# Interface mutations in a minibinder against a bS18 N-acetyltransferase

The starting design was a helical, 64-residue minibinder set against the [ribosomal protein bS18]-alanine N-acetyltransferase from Bacillota. All structures and effects on binding described here came from computational prediction, not from laboratory measurement.

Target sequence: MIFKEMKDTDLVRVLELEQACFKQPWLEKDCLYELNENPFSHGWILLDEDTIVGYAFLWETFEMAQLARIGVDPNLRKRGYGKELMMYLFDRAREVACEYMTLEVRASNEAALNLYQKMGFIQVNVSKSYYPDGEDAIVMTLAL

Starting binder sequence: MTREEYKAIAKEFLTDEDFALVDKMSDLQLRLLVRFYEKTKKELGEGDEELKYIVSAMVQPYGR

Structure prediction before any mutation:
């Protein structure tokens, strides 16, 4: 497994994964904004045998890291890629002296909730009607 | 400080368009936005165009 900083040339594959992973995928313009316009955002890709199998956008501001987006190829789930990518992101956040990580996850996304809980995230709030379709987000944090 | 107090501060420096997205932000994210603004305006000055751009960059993703 190899981790690399995401570049614009990776977006063809990242957008495929976005559409495979999310009910309301980000658009190319959103990903380009994160890579080129959002100064707190860092894009990461996970490669296995030269294939992008996962990606993330991590925001880093002062002591807080925020997992803005994470996706793993749904055909390659249960192979530990999500866990490995999360652990890599913890290390990235620690390198810049972040003290905790936060995320939002759909209340209905039981698989993601279970993963985050196993990794030590705890629920700290609910953001009502967070998603465009009106679903609530569970807000979780982890001490780094 | 309460969420409403943080929102009152954010209203002073965000555009009306960006402020409409604040209700999508968690308490943690809103607190970080205000703290970033307060700290950074001491370095760049109130009304600085780069500061305005950066705080908008923190808020705009919540409109997705």
């Amino acid at each position: 497994m190899i981790f690399k900083e995401m570049k614009d040339t990776d977006l063809v594959r990242v957008l495929e994964l976005e559409q495979a992973c999310f009910k309301q995928p980000w658009l190319e313009k959103d990903c380009l904004y994160e890579l080129n316009e959002n100064p707190f955002s860092h894009g990461w890709i996970l490669l296995d045998e030269d294939t992008i199998v996962g990606y993330a956008f991590l925001w880093e501001t002062f002591e807080m890291a925020q997992l803005a987006r994470i996706g793993v190829d749904p055909n390659l789930r249960k192979r530990g890629y999500g866990k490995e990518l999360m652990m890599y992101l913890f290390d990235r956040a620690r390198e810049v002296a972040c003290e905790y990580m936060t995320l939002e996850v759909r209340a209905s996304n039981e698989a993601a909730l279970n993963l985050y809980q196993k990794m030590g995230f705890i629920q700290v709030n609910v953001s009502k009607s967070y998603y465009p379709d009106g679903e609530d987000a569970i807000v979780m944090t982890l001490a780094l | 400080m309460t969420r409403e107090e943080y929102k009152a501060i954010a209203k002073e420096f965000l555009t009306d368009e960006d402020f409409a997205l604040v209700d999508k932000m968690s308490d943690l994210q809103l607190r970080l936005l205000v703290r970033f603004y307060e700290k950074t305006k001491k370095e760049l000055g109130e009304g600085d165009e780069e500061l305005k751009y950066i705080v908008s960059a923190m808020v705009q993703p919540y409109g997705r």

On binder helix 3, Leu32, Phe36 and Lys39 gathered around target Phe62, Arg35 formed a salt bridge with target Glu63, and Gln29 hydrogen-bonded to target Gln66 and Glu104. Helix 4 lay across target Pro39, Phe40 and Trp59, and the binder's terminal Arg64 paired with target Asp30 and Glu34. This design served as the current lead until outranked. All mutations were made in the binder.

## Trial 1. Tyr53→Trp + Val59→Ile

On helix 4, Tyr53 hydrogen-bonded to the side chain and backbone of target Glu37, while Val59 had no consistent partner. The double variant was predicted to lose affinity and was set aside. It could not be placed reliably on the target, so contacts offered no explanation.

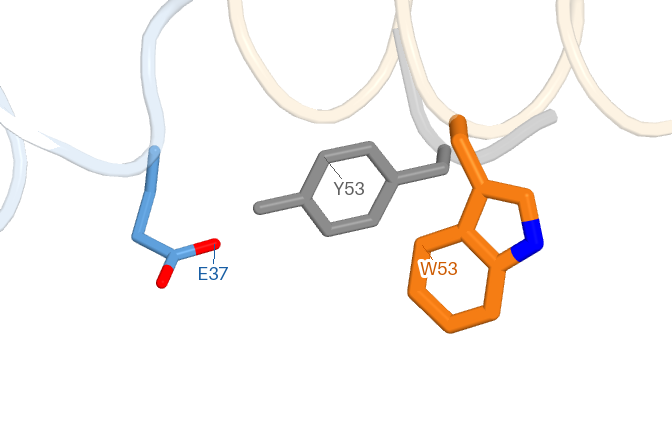
Tyr53→Trp beside target Glu37, with the old side chain in gray, the new one in orange and the target in blue. Here and below, any dashes link polar atoms that lie close in one sampled model; the discussion ignores those that don't recur across predictions.

## Trial 2. Lys24→Gly + Met58→Tyr + Gln60→Asp

Lys24, on helix 2, hydrogen-bonded to the backbone of target Tyr130. On helix 4, Met58 rested on target Phe40 and Gln60 grazed target Tyr33. The variant was expected to bind far less avidly than the current lead. Its placement was uncertain, but glycine and aspartate both favor helices poorly and may have destabilized the binder.

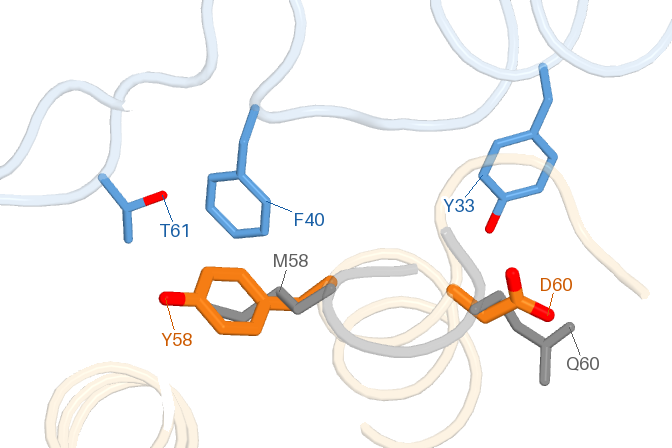
Met58→Tyr and Gln60→Asp, overlaid on the earlier pose, with target Tyr33, Phe40 and Thr61.

## Trial 3. Leu32→Ile + Ser56→Glu + Tyr62→Ile

Leu32 nestled against target Thr61, Phe62 and Met64. On helix 4, Ser56 skimmed target Tyr33, and Tyr62 lay against target Trp59 while hydrogen-bonding to target Gln66. Predicted affinity stood far below that of the current lead. No dependable complex emerged; loss of the aromatic ring beside target Trp59 was one plausible cause.

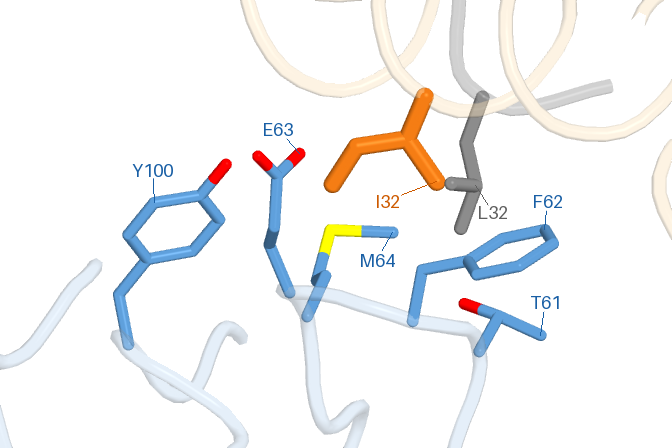
Leu32→Ile among target Thr61, Phe62 and Met64.

## Trial 4. Tyr53→Val + Ala57→Arg + Gln60→Met

Tyr53 bonded to target Glu37, Ala57 lightly met target Tyr33 and Glu37 through Pro39, and Gln60 brushed target Tyr33. For this helix 4 variant, computed binding was lower. Its position was unresolved, though arginine may have been too large for the space around alanine.

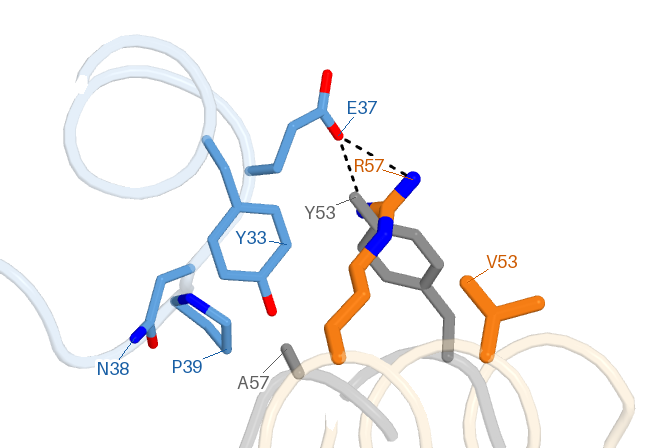
Ala57→Arg and Tyr53→Val near target Tyr33, Glu37, Asn38 and Pro39.

## Trial 5. Lys24→Val + Pro61→Ser

Lys24 reached the backbone of target Tyr130, and Pro61, late in helix 4, sat against target Trp59. The variant's modelled affinity, set against the current lead, came out far behind. No reliable arrangement was found. Valine cannot form a side-chain hydrogen bond and serine offers tryptophan little nonpolar surface, so either could have contributed.

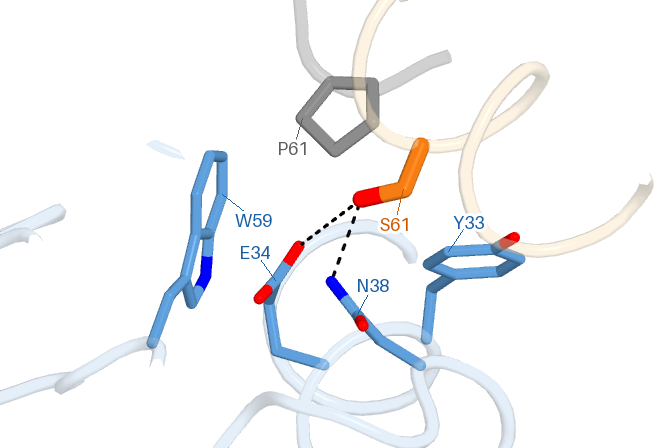
Pro61→Ser near target Tyr33, Glu34, Asn38 and Trp59.

## Trial 6. Asp27→Glu + Tyr53→Gln + Ser56→Asp

Asp27, on helix 3, just reached target Asn125, Tyr53 bonded to target Glu37, and Ser56 skimmed target Tyr33. The variant was predicted to lose much affinity. Its geometry remained uncertain, but Asp56 may have brought unfavorable negative charge toward the target's acidic helix.

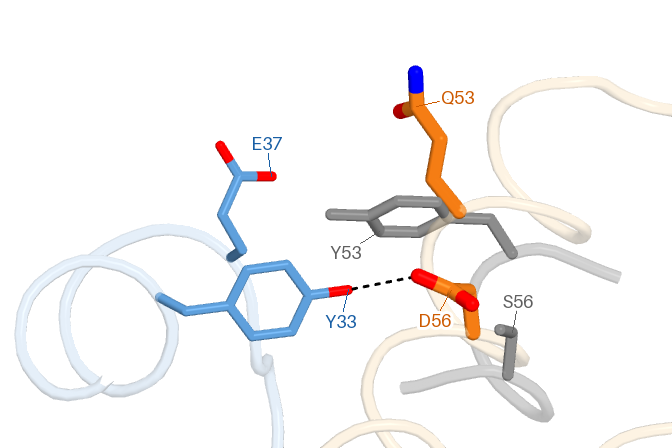
Tyr53→Gln and Ser56→Asp with target Tyr33 and Glu37.

## Trial 7. Ile54→Arg + Ser56→Ile + Tyr62→Leu

On helix 4, Ile54 covered target Pro39 and Phe40, Ser56 bordered target Tyr33, and Tyr62 engaged target Trp59 and Gln66. This binder was expected to bind far less avidly than the current lead. It had no trustworthy placement. A charge on a nonpolar patch and the missing ring at position 62 were both possible liabilities.

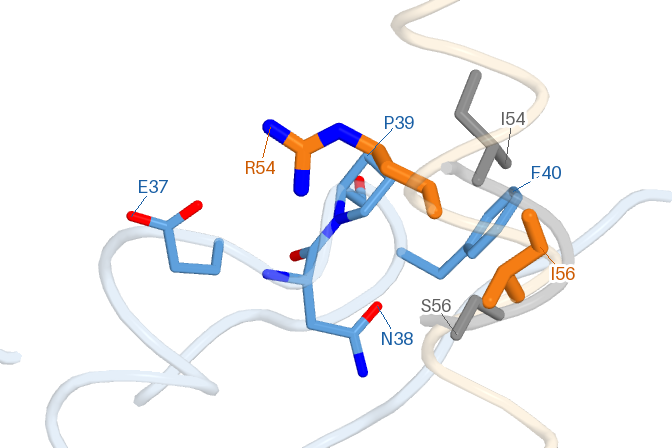
Ile54→Arg and Ser56→Ile, overlaid on the earlier pose, with target Glu37 through Phe40.

## Trial 8. Leu28→His + Tyr62→Ile + Arg64→His

Leu28, on helix 3, grazed target Met64 and Thr102, and Tyr62 met target Trp59 and Gln66. Arg64 leaned on target Trp26 and bridged target Asp30 and Glu34. Computed affinity stood below that of the current lead. The complex was poorly defined, but histidine, shorter and mostly neutral, would probably not sustain arginine's salt bridges.

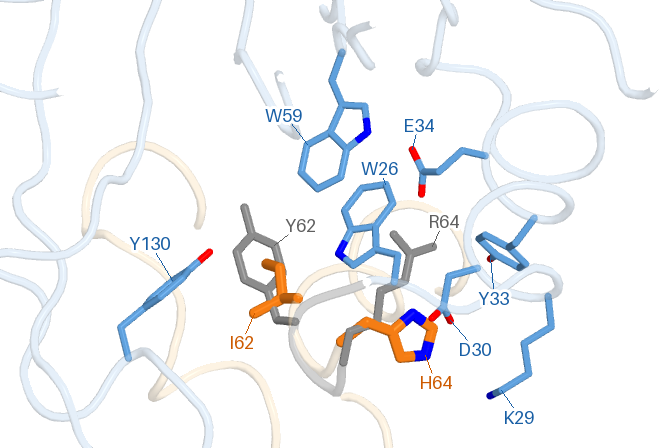
Arg64→His and Tyr62→Ile, overlaid on the earlier pose, with target Trp26, Asp30, Glu34 and Trp59.

## Trial 9. Asp27→Asn + Tyr53→His + Pro61→Leu

Asp27 lay at the edge of target Asn125, Tyr53 bonded to target Glu37, and Pro61 contacted target Trp59. For this combination, predicted binding was lower. No clear binding mode appeared; leucine may have fitted the tryptophan less well than proline's compact ring.

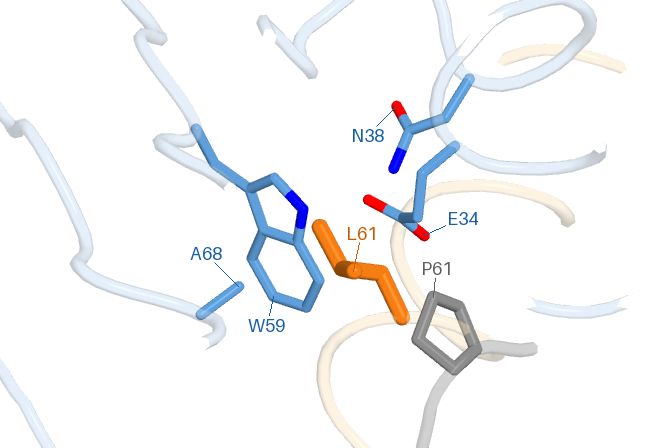
Pro61→Leu, overlaid on the earlier pose, with target Glu34, Asn38, Trp59 and Ala68.

## Trial 10. Leu32→Val + Tyr53→His + Ile54→Leu

Leu32 contacted target Thr61, Phe62 and Met64, Tyr53 bonded to target Glu37, and Ile54 covered target Pro39 and Phe40. The variant's predicted affinity came out far ahead, and it became the current lead.

Val32 retained target Thr61 and Met64, His53 only brushed target Glu37, and Leu54 kept both partners. Binder Ala57 now pressed on target Phe40, and binder Met58 on target Thr61. Leucine may have let helix 4 seat more closely, although no mutation was tested alone.

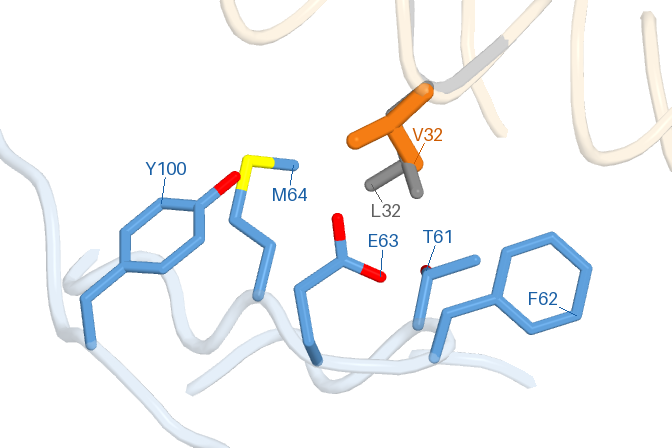
Leu32→Val with target Thr61, Phe62 and Met64.

## Trial 11. Val22→Leu + Leu28→Ser + Arg35→Gly

Val22, on helix 2, had no stable target contact, and Leu28 loosely bordered several target residues, including Met64 and Tyr100. Arg35 lay on target Phe62 and paired with target Glu63. The variant was predicted to lose considerable affinity.

Leu22 still lacked a partner, Ser28 stayed peripheral, and Gly35 scarcely reached target Phe62. Binder Arg31 gained a hydrogen bond to target Tyr100, but the lost salt bridge and a glycine within helix 3 probably mattered more.

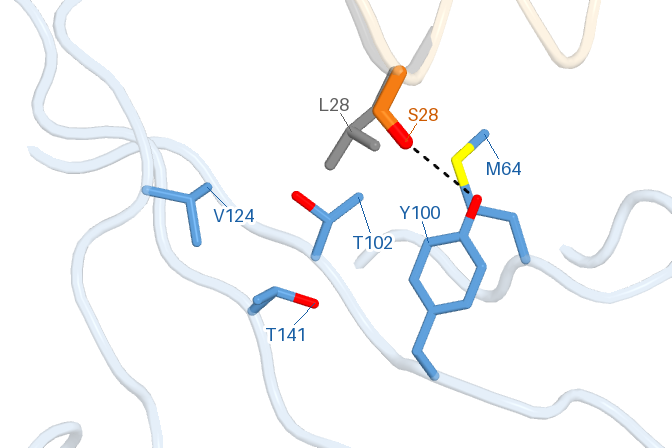
Leu28→Ser near target Met64, Tyr100, Thr102, Val124 and Thr141.

## Trial 12. Ser26→Asn + His53→Tyr

Ser26, in the loop before helix 3, rested on target Val139, and His53 brushed target Glu37. The variant was expected to bind more avidly than the current lead and replaced it.

Asn26 hydrogen-bonded to target Glu104, while the restored Tyr53 bonded to the backbone of target Glu37 and met target Pro39. The longer reach of either side chain may have helped, despite some packing lost elsewhere.

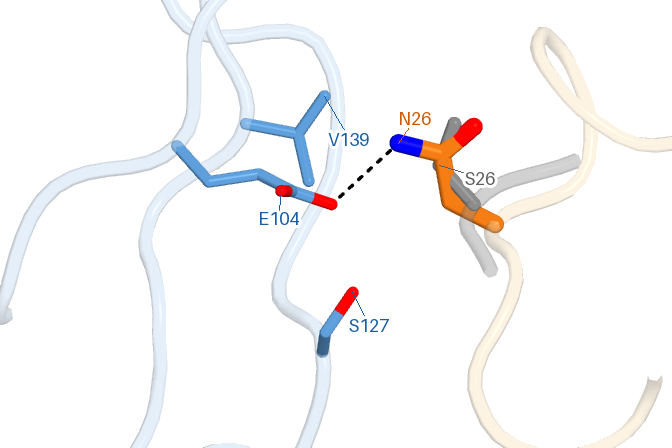
Ser26→Asn with target Glu104, Ser127 and Val139.

## Trial 13. Val32→Tyr + Lys39→Leu

On helix 3, Val32 contacted target Thr61 and Met64, and Lys39 lay along target Phe62. Modelled affinity stood far below that of the current lead.

The binder shifted, bringing Tyr32 against target Phe40, Trp59 and Thr61, and Leu39 against target Met64. Binder Gln29 lost its bond to target Gln66. The pair apparently displaced helix 3, but neither mutation could be blamed alone.

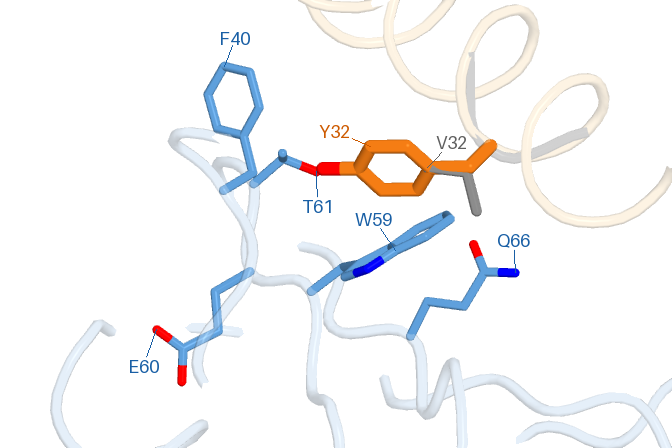
Val32→Tyr, with the old binder overlaid on the new pose, near target Phe40, Trp59 and Thr61.

## Trial 14. Asn26→Thr + Lys39→Arg + Tyr62→Phe

Asn26 bonded to target Glu104, Lys39 contacted target Phe62, and Tyr62 engaged target Trp59 and Gln66. For these mutations, computed binding was about steady, and the current lead was retained.

Thr26 lay against target Glu104 and Tyr130, while Arg39 and binder Phe62 preserved their predecessors' packing. The hydroxyl at position 62 thus seemed dispensable, although new contacts from binder Phe36 to target Thr61 and Phe62 may have compensated.

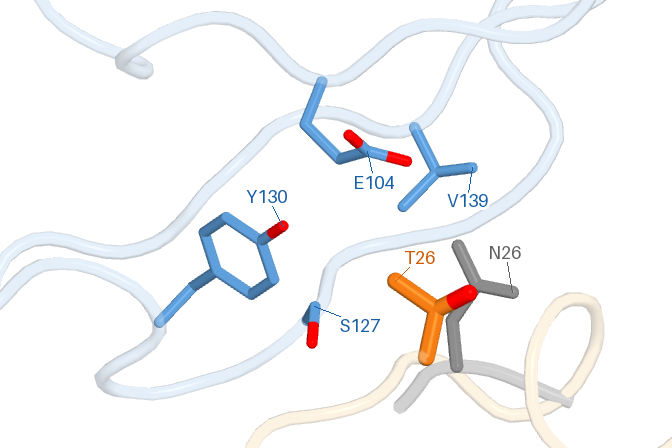
Asn26→Thr with target Glu104, Ser127, Tyr130 and Val139.

## Trial 15. Leu28→Glu + Val32→Tyr + Tyr53→Arg

Leu28 made glancing contacts around target Tyr100, Val32 sat on target Thr61 and Met64, and Tyr53 engaged target Pro39 and the Glu37 backbone. The variant's predicted affinity came out ahead, making it the current lead.

Tyr32 kept valine's partners and added hydrogen bonds to target Thr61 and the backbone of target Phe62. Glu28 and Arg53 made only faint contact. Binder Asn26 moved from target Glu104 to Ser127 and Tyr130, and binder Gln29 exchanged target Gln66 for Tyr130. Tyrosine's combined packing and bonding plausibly helped, though trial 13 suggested that this depended on the accompanying residues.

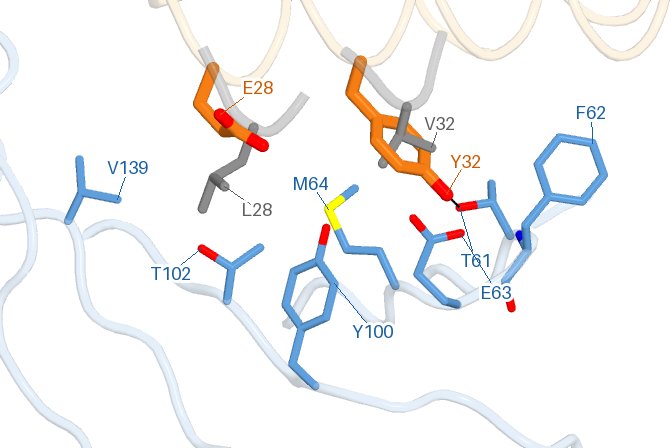
Val32→Tyr and Leu28→Glu with target Thr61, Phe62, Met64 and Tyr100.

## Trial 16. Tyr32→Lys + Leu54→Tyr + Ala57→Lys

Tyr32 held target Thr61, Phe62 and Met64, while Leu54 and Ala57 shared target Pro39 and Phe40. The variant was predicted to lose affinity heavily. It could not be positioned with confidence; larger, more polar side chains may have crowded that nonpolar patch.

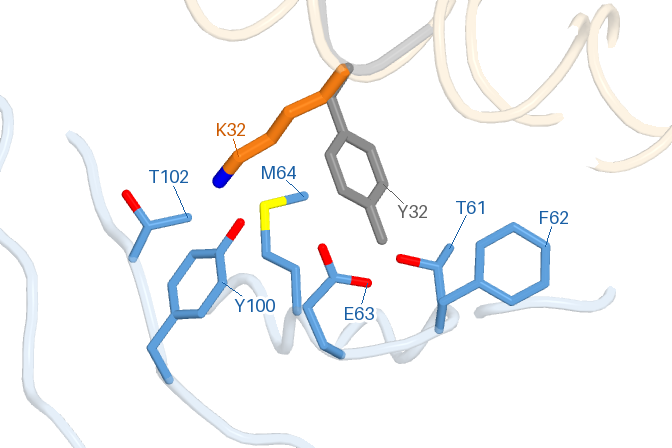
Tyr32→Lys, overlaid on the earlier pose, with target Thr61 through Met64.

## Trial 17. Gln29→Glu + Tyr32→Asn + Thr40→Asn

On helix 3, Gln29 bonded to target Glu104 and Tyr130, Tyr32 engaged target Thr61, Phe62 and Met64, and Thr40 grazed target Phe62. This binder was expected to bind less avidly than the current lead.

Glu29 bonded to target Gln66 but sat close to target Glu104, probably incurring repulsion. The smaller Asn32 bonded to target Thr61 and the Glu63 and Met64 backbone, and Asn40 had no lasting contact. Binder Arg64 also lost its bridge to target Asp30.

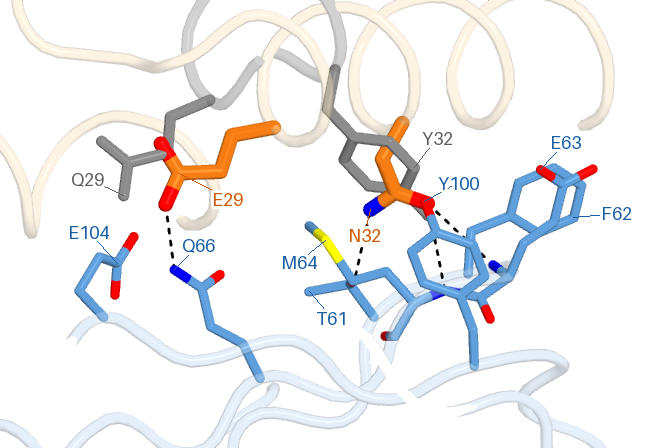
Tyr32→Asn and Gln29→Glu with target Thr61, Met64, Gln66 and Glu104.

## Trial 18. Gln29→Lys + Tyr62→Phe + Arg64→Gln

Gln29 bonded to target Glu104 and Tyr130, Tyr62 met target Trp59 and Gln66, and Arg64 held target Trp26, Asp30 and Glu34. Computed affinity stood far below that of the current lead.

Lys29 formed a salt bridge with target Glu104, and binder Phe62 lay among target Trp26, Trp59, Gln66 and Ala68. However, Gln64 only skimmed target Tyr33 and Glu34, and binder Asn26 and Pro61 lost contacts. Removing the terminal salt bridges was a likely contributor.

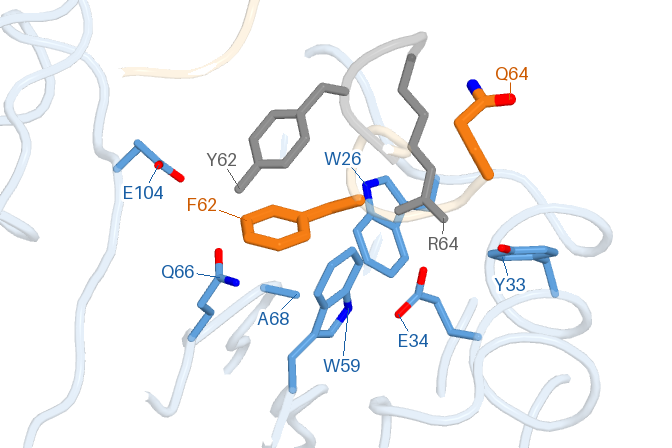
Tyr62→Phe and Arg64→Gln, with the old binder overlaid on the new pose, near target Trp26, Glu34, Trp59 and Gln66.

## Overall design and target preferences

The best design came from trial 15. It differed from the start by Ser26→Asn + Leu28→Glu + Leu32→Tyr + Tyr53→Arg + Ile54→Leu, and it had a confidently modelled interface and far better predicted binding.

Final binder sequence: MTREEYKAIAKEFLTDEDFALVDKMNDEQLRYLVRFYEKTKKELGEGDEELKRLVSAMVQPYGR

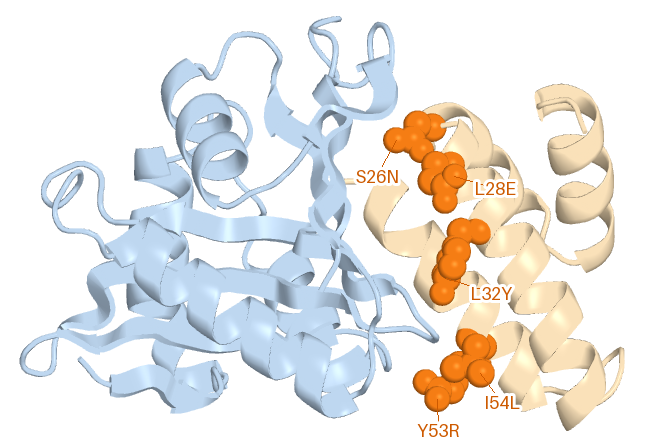
The final complex, with the target in pale blue, the binder in pale orange and side chains differing from the start as orange spheres.

In and before binder helix 3, the predictions favored neutral hydrogen-bonding residues at 26 and 29, facing target Glu104, Ser127 and Tyr130. Around target Thr61 through Met64, they favored Arg35 for its charge, Phe36 for packing, a long basic residue at 39, and valine or, depending on context, tyrosine at 32.

On helix 4, they favored nonpolar Leu54, Ala57 and Met58 over the target's Pro39–Phe40 patch, and Pro61 with an aromatic residue at 62 against target Trp59, followed by Arg64 for target Asp30 and Glu34. Hydrogen bonds from binder position 53 appeared optional.

Because mutations always came in groups, the features to avoid were inferred: acidic residues at 29 or 56, glycine within helices, bulky polar residues at 54 or 57, aliphatic residues at 62, and replacement of Lys24, Arg35, Pro61 or Arg64.